# An antibody Fv against small, acid-soluble spore protein I

This site on small, acid-soluble spore protein I poses a problem of mixed chemistry. Its largely helical surface sets hydrophobic side chains among acids, amides, a histidine and a lysine, and any polar group that a binder covers gives up water and needs another partner. The structures here are models, and every effect on binding is calculated rather than measured.

Target: MDLNLRHAVIANVTGNNQEQLEHTIVDAIQSGEEKMLPGLGVLFEVIWQHASESEKNEMLKTLEGGLKPAE

Starting Fv: VH: EVQLVESGGGLVQPGGSLKLSCAASGFTLLLKTLNWVRQAPGKGLEWVARIESEIFGYDTYYADSVKDRFTISRDDSKNTAYLQMNNLKTEDTAVYYCARNFGFSTSSIEYWGQGTLVTVSS VL: QTVVTQEPSLTVSPGGTVTLTCGSSTGAVTTGNGPNWVQQKPGQAPRGLIGSTRLRYSGTPARFSGSLLGGKAALTLSGVQPEDEAEYYCLLRYSGVQVFGGGTKLTVL

Predicted starting complex, target first:
Amino acid sequence: MDLNLRHAVIANVTGNNQEQLEHTIVDAIQSGEEKMLPGLGVLFEVIWQHASESEKNEMLKTLEGGLKPAE
Amino acid sequence: EVQLVESGGGLVQPGGSLKLSCAASGFTLLLKTLNWVRQAPGKGLEWVARIESEIFGYDTYYADSVKDRFTISRDDSKNTAYLQMNNLKTEDTAVYYCARNFGFSTSSIEYWGQGTLVTVSS
Amino acid sequence: QTVVTQEPSLTVSPGGTVTLTCGSSTGAVTTGNGPNWVQQKPGQAPRGLIGSTRLRYSGTPARFSGSLLGGKAALTLSGVQPEDEAEYYCLLRYSGVQVFGGGTKLTVL
Repeated sequence: MDLNLRHAVIANVTGNNQEQLEHTIVDAIQSGEEKMLPGLGVLFEVIWQHASESEKNEMLKTLEGGLKPAE
Repeated sequence: EVQLVESGGGLVQPGGSLKLSCAASGFTLLLKTLNWVRQAPGKGLEWVARIESEIFGYDTYYADSVKDRFTISRDDSKNTAYLQMNNLKTEDTAVYYCARNFGFSTSSIEYWGQGTLVTVSS
Repeated sequence: QTVVTQEPSLTVSPGGTVTLTCGSSTGAVTTGNGPNWVQQKPGQAPRGLIGSTRLRYSGTPARFSGSLLGGKAALTLSGVQPEDEAEYYCLLRYSGVQVFGGGTKLTVL
């Protein structure tokens, strides 16, 4: 994706506190619209780039568990 | 201070046209989805239209009641949104509110202006 | 024609608890409908309270909570105050459009 979209998403949420960021993430997920996926992707990229190795491992455990086939 | 100020309301005859403005201050409109919502005298709220931000390619959406007669637009360099209303009908008489969405949401309406009155009457 | 249905009016005593509901003619309300709750006091512009079913905007008192209940969106006021007397609208998303309910007039006696 071009640099303008990534920058625009980051600018929209820069300075938000954790409660506001949670609201943005939940709103985007609950919308169910495909057009929200790039914004969620940008937020995940920021999380990943600033996470410790321990935090990354926990995120990967959660992701792997969530991607398991339904029983 | 976040503010939305609507203007351009007034009296117009059926079949006429009117253009409303919504001037934003205290935030950058460029990043936000905006809506027009109207309220006929003594009645409830009716969602009219939205225009999405640059993040979503400026897509526009309209209620069936106004589709093909009303056009929502924005000029981010002036921090202003517009509602062009053509072929007005008496049932379009209402207070018209401009409203801003939360974050980059396209559906969660957070902040409202004070409204501008449009009266369509012979 | 999609219709969003709310109770026309409800009454609650100060300090009491009341739940307003918001139903859809298309079926059960889900988080995908992105329920919003909007407050309007007489002679005033609307004020957003809650978006995305349960997420309170900044400045919304904690006594307001949003949920899904019995296939409808719900707004619950716990510990109602006299200043909560207002009309309350829900707003549901359908594909590319949104539809308001008819509004609930809440009287605090």

Numbering runs sequentially along each chain, not by an antibody scheme. Binder residues are marked heavy or light, and all others belong to the target. Each design is compared with the parent sequence, the best one up to that point.

## Heavy p.Ser105Arg

Heavy Ser105, in CDR-H3, hydrogen bonds to target Asp27. Arginine here is predicted to destabilize the complex severely, and serine stays. The model gives no reliable binding arrangement, so there are no new contacts to inspect. Arginine's charge should suit an aspartate, but the side chain is probably too long for this spot.

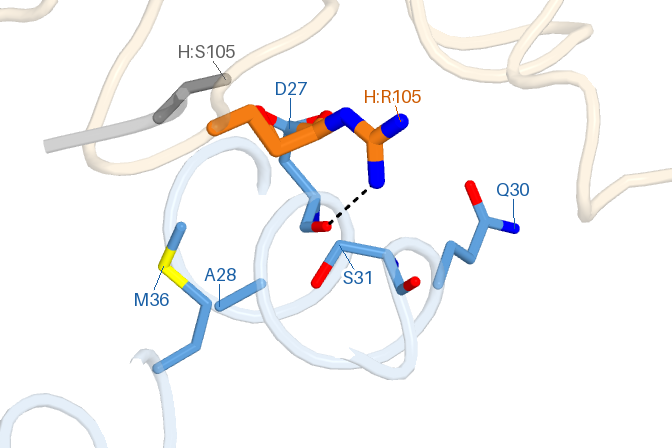
Heavy p.Ser105Arg near Asp27, Ser31 and Met36, with the old side chain gray, the new one orange and target residues blue. Only one of the repeated predictions is pictured each time, with dashes for its possible hydrogen bonds; the discussion ignores those that don't recur across predictions.

## Light p.Leu55Phe

In CDR-L2, light Leu55 rests against His23 and Val26 on a target helix. Phenylalanine is predicted to stabilize the complex greatly and enters the parent sequence. The ring keeps those contacts and reaches Glu22, while light Ser52 gains a hydrogen bond to His23 and light Arg54 a salt bridge to Glu22. The broader side chain likely covers the helix better and settles its neighbors against polar partners.

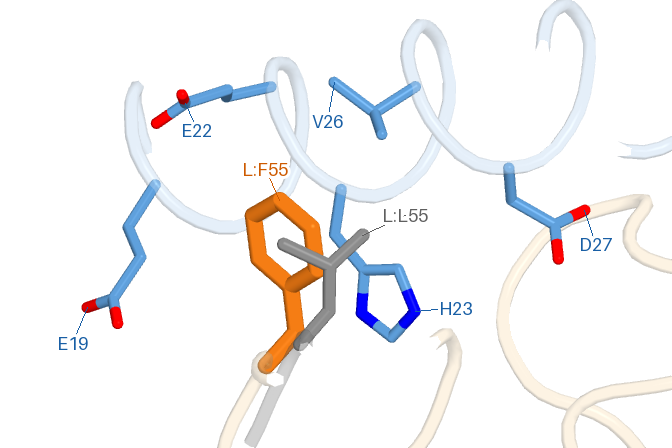
Light p.Leu55Phe beside target Glu22, His23 and Val26.

## Heavy p.Ser105Tyr

Tyrosine now replaces heavy Ser105, the partner of Asp27. The change is predicted to destabilize the complex and is dropped. Tyrosine hydrogen bonds to Glu33 and lies against Lys35 and Met36, but neither it nor heavy Ser108 bonds to Asp27 any longer. The new contacts apparently do not repay that loss.

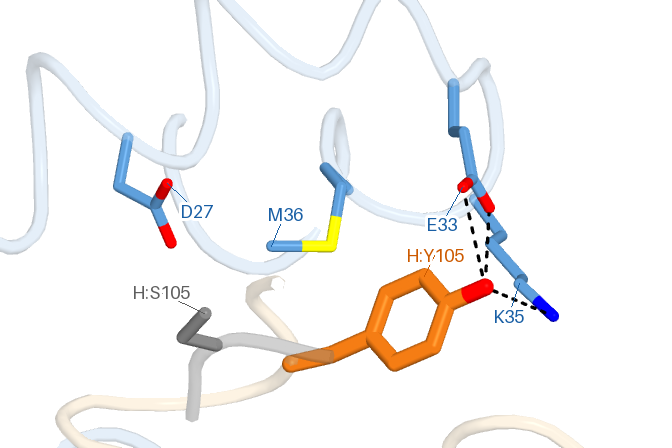
Heavy p.Ser105Tyr among target Asp27, Glu33, Lys35 and Met36.

## Heavy p.Glu52Asp and p.Phe102Asn

Heavy Glu52, in CDR-H2, forms a salt bridge with Lys35, and heavy Phe102, in CDR-H3, covers Gln20, His23 and Thr24. Together, aspartate and asparagine at these positions are predicted to destabilize the complex, so neither is kept. The shorter acid still reaches Lys35, whereas asparagine trades the ring's packing for a hydrogen bond to His23. Lost packing is a plausible cause, though the pair does not isolate it.

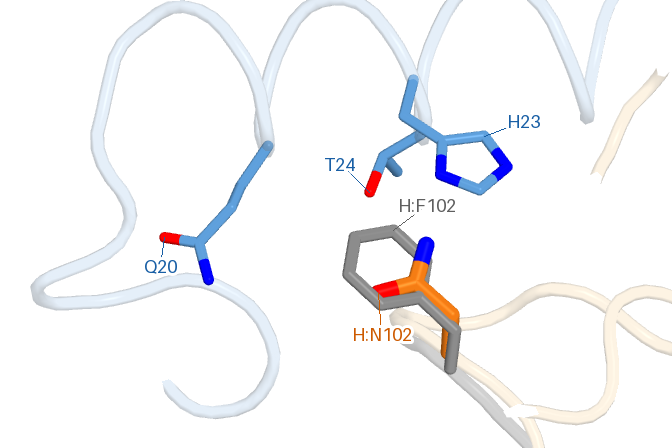
Heavy p.Phe102Asn against target Gln20, His23 and Thr24.

## Heavy p.Glu52Trp

This design changes heavy Glu52 alone, putting tryptophan where the acid pairs with Lys35. The prediction is a destabilized complex, and glutamate remains. The indole lies along Glu33 and Lys35 but cannot balance the lysine's charge. Heavy Asp59 picks up a salt bridge to Lys35, which seems an inadequate substitute.

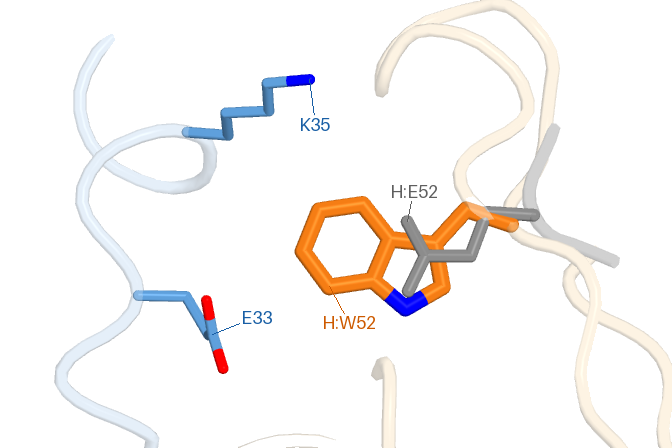
Heavy p.Glu52Trp with target Glu33 and Lys35.

## Light p.Arg93Lys

Light Arg93, in CDR-L3, leans on Ser31. Lysine is predicted to leave stability about the same, and the parent sequence stands. It forms a salt bridge with Glu33, in a target loop, which may only offset the lost Ser31 contact and the cost of shedding water.

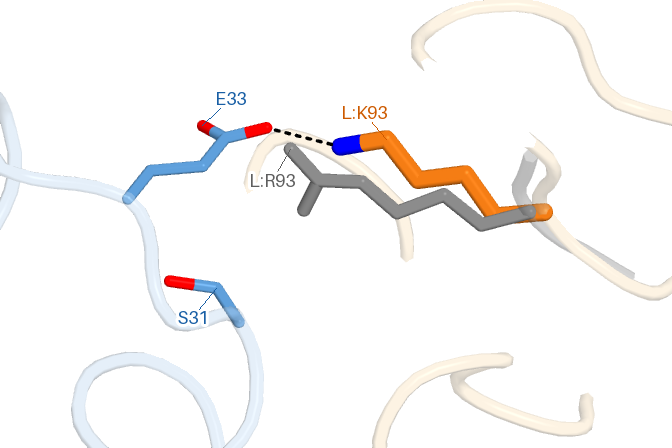
Light p.Arg93Lys near target Ser31 and Glu33.

## Heavy p.Glu52Gln

Glutamine keeps the shape of heavy Glu52 without the charge that faces Lys35. It is predicted to destabilize the complex and is set aside. The amide only grazes Glu33, and heavy Asp59 again takes up Lys35. Read alongside tryptophan, this suggests that the negative charge itself matters at heavy position 52.

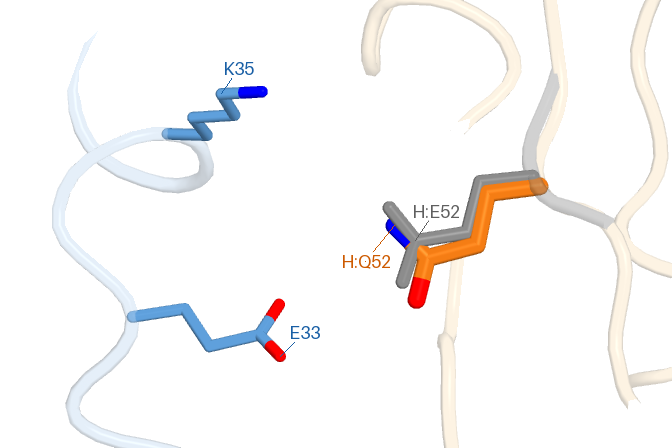
Heavy p.Glu52Gln beside target Glu33 and Lys35.

## Heavy p.Gly103Tyr

Heavy Gly103, in CDR-H3, hydrogen bonds through its backbone to Asn12. With tyrosine there, the complex is predicted to be destabilized, so glycine stays. The ring touches Asn12 and bonds to Asn16, but the backbone bonds to Asn12 from this position and from heavy Leu31 disappear. Glycine probably allows a close approach that the bulky ring disturbs.

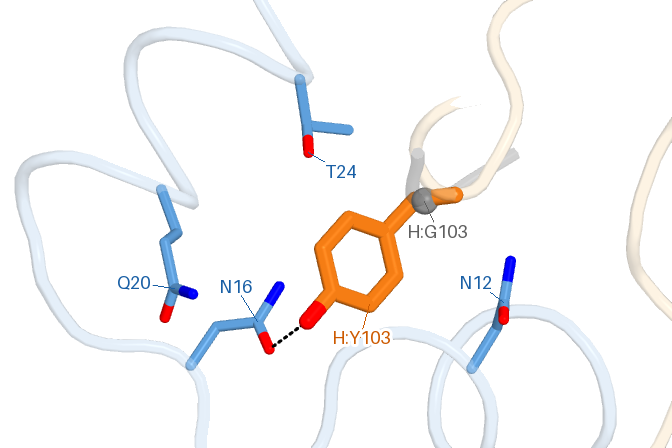
Heavy p.Gly103Tyr with target Asn12, Asn16, Gln20 and Thr24.

## Heavy p.Lys32Tyr

Heavy Lys32, in CDR-H1, makes only glancing contact with Asn12. Tyrosine is predicted to stabilize the complex and is carried forward. Its ring settles against Asn12. The benefit could come from that packing or from removing a charge that has no partner on the target.

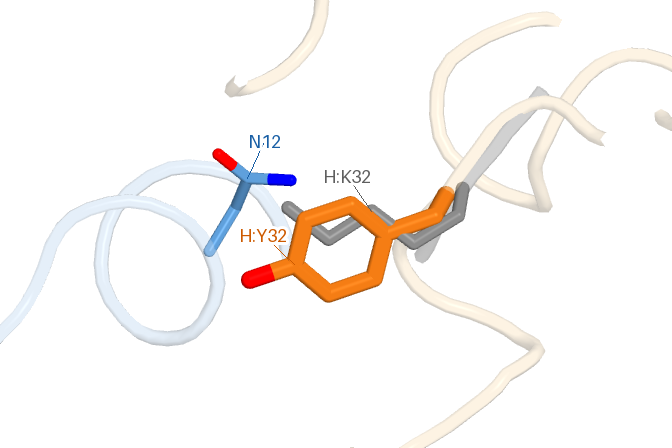
Heavy p.Lys32Tyr next to target Asn12.

## Heavy p.Leu34Ile

Heavy Leu34, also in CDR-H1, has no lasting contact with the target. Isoleucine makes essentially no difference to predicted stability and is not adopted. It too stays clear of the target, which likely explains the indifference.

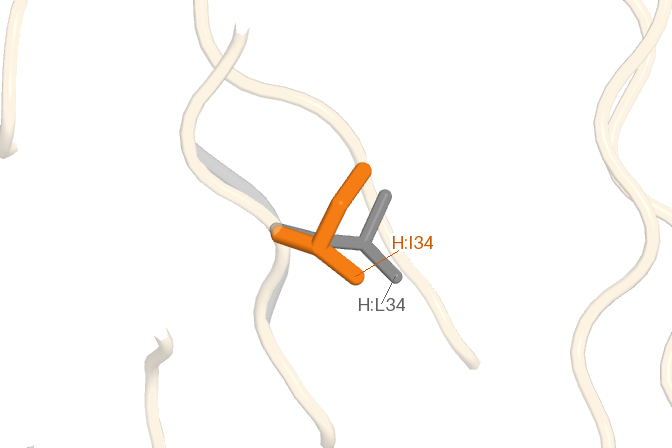
Heavy p.Leu34Ile, with no target residue near enough to draw.

## Light p.Gly34Gln

In CDR-L1, glutamine replaces light Gly34, which has no consistent target partner. Predicted stability hardly moves, and glycine is retained. Yet glutamine hydrogen bonds to the side chain and backbone of Asp27 and touches Ser31, while light Arg93 gains a salt bridge to Glu33. These polar contacts may return only what is spent in displacing water and ordering a flexible side chain.

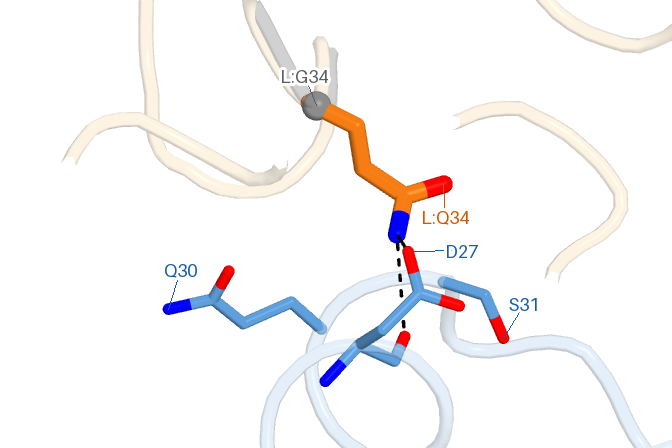
Light p.Gly34Gln near target Asp27, Gln30 and Ser31.

## Light p.Thr31Val

Light Thr31, in CDR-L1, sits against Gln30, and valine exchanges its hydroxyl for a methyl. This is predicted neither to stabilize nor to destabilize the complex appreciably, so threonine stays. Valine makes the same contact, suggesting that shape matters more here than the hydroxyl.

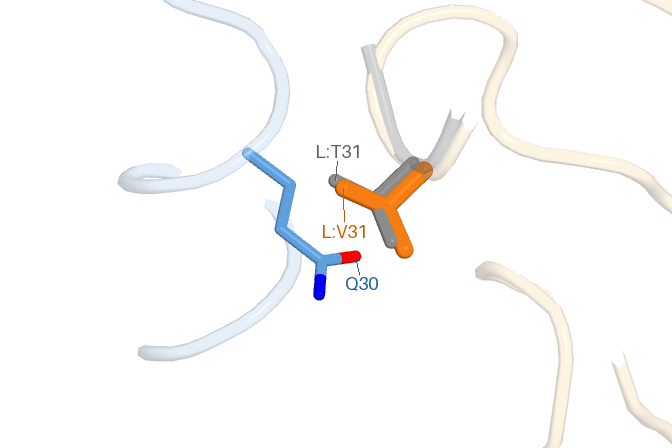
Light p.Thr31Val against target Gln30.

## Heavy p.Leu30Ser and p.Thr33Asn

Neither heavy Leu30 nor heavy Thr33, both in CDR-H1, holds a steady contact with the target. Changing them to serine and asparagine is predicted to stabilize the complex, and both join the parent sequence. The new residues also stay off the target, although heavy Tyr61 in the framework gains a hydrogen bond to Lys35, and heavy Ser108 one to His23. An indirect effect on loop shape is possible, but local contacts do not explain the gain, and neither change can take the credit alone.

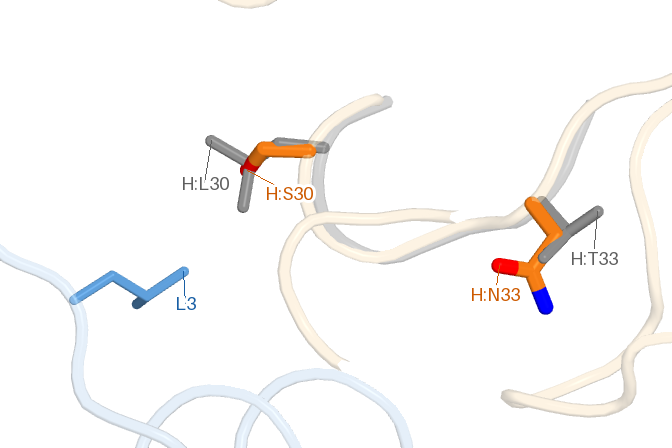
Heavy p.Leu30Ser and p.Thr33Asn, shown with target Leu3.

## Light p.Gly51His and p.Phe55Ser

Light Gly51, a framework residue, just brushes His23, while light Phe55 spans Glu22, His23 and Val26. Histidine and serine in their places are predicted to destabilize the complex, and both are discarded. Histidine contacts and hydrogen bonds to His23, but serine scarcely reaches Val26, and heavy Tyr32 and heavy Tyr61 lose target contacts. Loss of the ring is the likelier cause, given phenylalanine's advantage over leucine, though histidine may contribute.

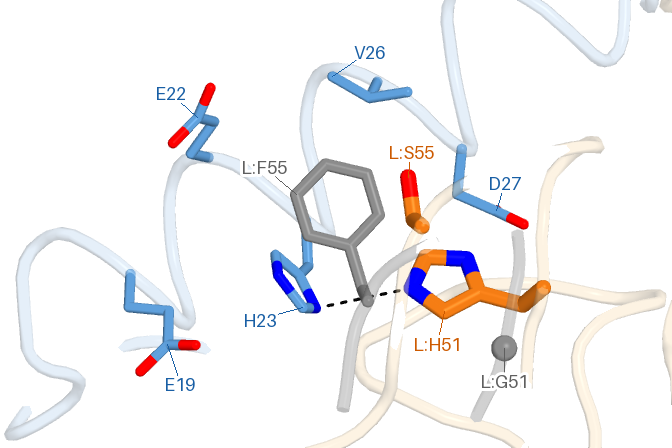
Light p.Gly51His and p.Phe55Ser along target Glu22, His23, Val26 and Asp27.

## Heavy p.Leu31Asn and p.Phe102Ile

Heavy Leu31, in CDR-H1, touches Ala8, Ala11 and Asn12 and bonds to Asn12 through its backbone; heavy Phe102 lies over Gln20, His23 and Thr24. With asparagine and isoleucine, the complex is predicted to be about as stable, and the parent sequence is unchanged. These positions give up Ala8 and Thr24, but their other contacts survive. Isoleucine may preserve packing that asparagine at heavy position 102 cannot, although both comparisons involve a second change.

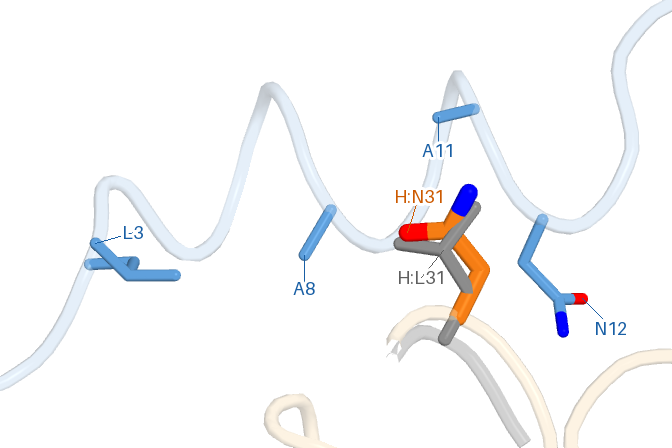
Heavy p.Leu31Asn near target Ala8, Ala11 and Asn12.

## Heavy p.Ser105Asp

Aspartate puts a carboxylate where heavy Ser105 offers its hydroxyl to Asp27. The design is predicted to destabilize the complex and goes no further. The acids now sit close together, and heavy Ser108 loses its bond to Asp27. Repulsion probably outweighs a new salt bridge from light Arg93 to Asp27. Like arginine and tyrosine, aspartate lacks serine's combination of small size and a neutral donor.

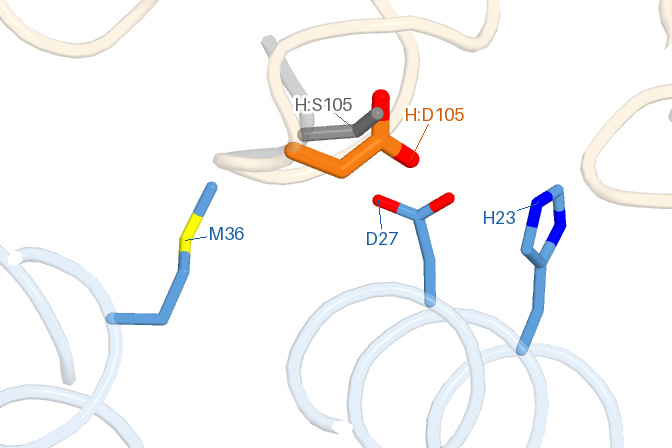
Heavy p.Ser105Asp with target His23, Asp27 and Met36.

## Heavy p.Tyr32Met

In the current parent sequence, heavy Tyr32 rests on Asn12 and hydrogen bonds to its backbone. Methionine leaves predicted stability roughly level, so tyrosine remains. Methionine hardly meets Asn12, which suggests that the earlier gain owes more to removing lysine than to tyrosine's particular contacts.

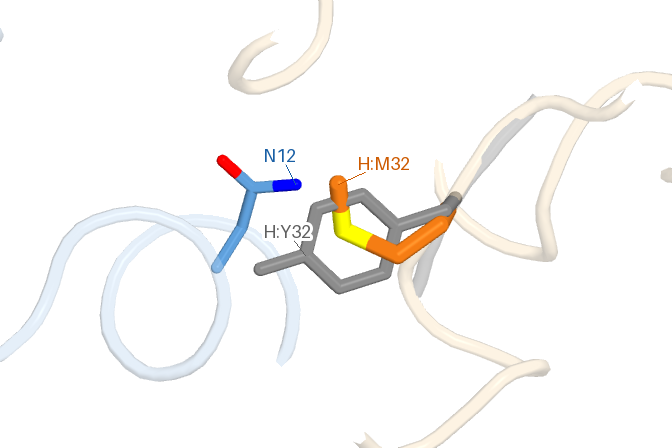
Heavy p.Tyr32Met beside target Asn12.

## Heavy p.Phe104Trp

Heavy Phe104, in CDR-H3, nestles among Val9, Asn12, Val13, Thr24, Met36, Gly39 and Leu43, with a backbone hydrogen bond to Asn12. Tryptophan is predicted to have little net effect on stability and is not taken up. It occupies the same largely hydrophobic patch but loses the Asn12 and Met36 contacts. The patch seems to accept a larger ring without rewarding it.

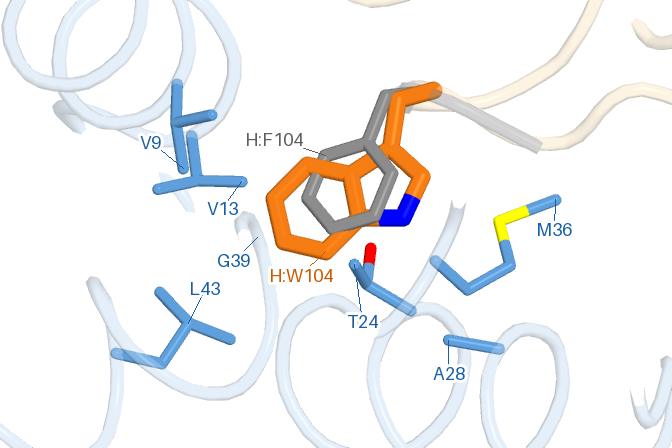
Heavy p.Phe104Trp among target Val9, Val13, Thr24, Met36, Gly39 and Leu43.

## Light p.Leu55Phe with heavy p.Leu30Ser, p.Lys32Tyr and p.Thr33Asn

The best design overall carries these four changes, which together are predicted to stabilize the complex greatly relative to the start.

Final Fv: VH: EVQLVESGGGLVQPGGSLKLSCAASGFTLSLYNLNWVRQAPGKGLEWVARIESEIFGYDTYYADSVKDRFTISRDDSKNTAYLQMNNLKTEDTAVYYCARNFGFSTSSIEYWGQGTLVTVSS VL: QTVVTQEPSLTVSPGGTVTLTCGSSTGAVTTGNGPNWVQQKPGQAPRGLIGSTRFRYSGTPARFSGSLLGGKAALTLSGVQPEDEAEYYCLLRYSGVQVFGGGTKLTVL

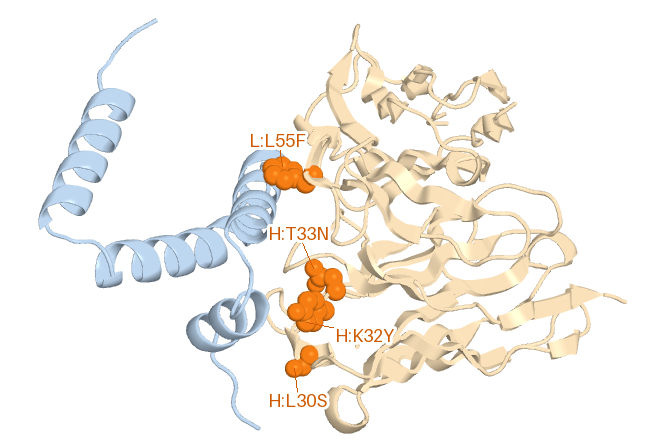
The whole final complex, with the target pale blue, the binder pale orange and side chains that differ from the start as orange spheres.

## What this target wants from a binder

The predictions favor an interface centered on CDR-H3. An aromatic ring at heavy 104 covers the hydrophobic patch, glycine at heavy 103 brings the backbone up to Asn12, and serine at heavy 105, helped by heavy Ser108, satisfies Asp27. Around this center they favor phenylalanine at light 55 over Glu22, His23 and Val26, an acid at heavy 52 facing Lys35, and probably a hydrophobic side chain at heavy 102. In CDR-H1 they prefer uncharged tyrosine or methionine at heavy 32, and serine and asparagine as a pair at heavy 30 and 33.

They disfavor bulk or charge at heavy 105, a large ring at heavy 103, a neutral residue at heavy 52 and, less certainly, a small polar one at light 55. Extra polar contacts from light 34 or light 93 bring no clear predicted gain, so preserving the packing and the existing partners of Asn12, Asp27 and Lys35 appears to matter more than adding bonds there.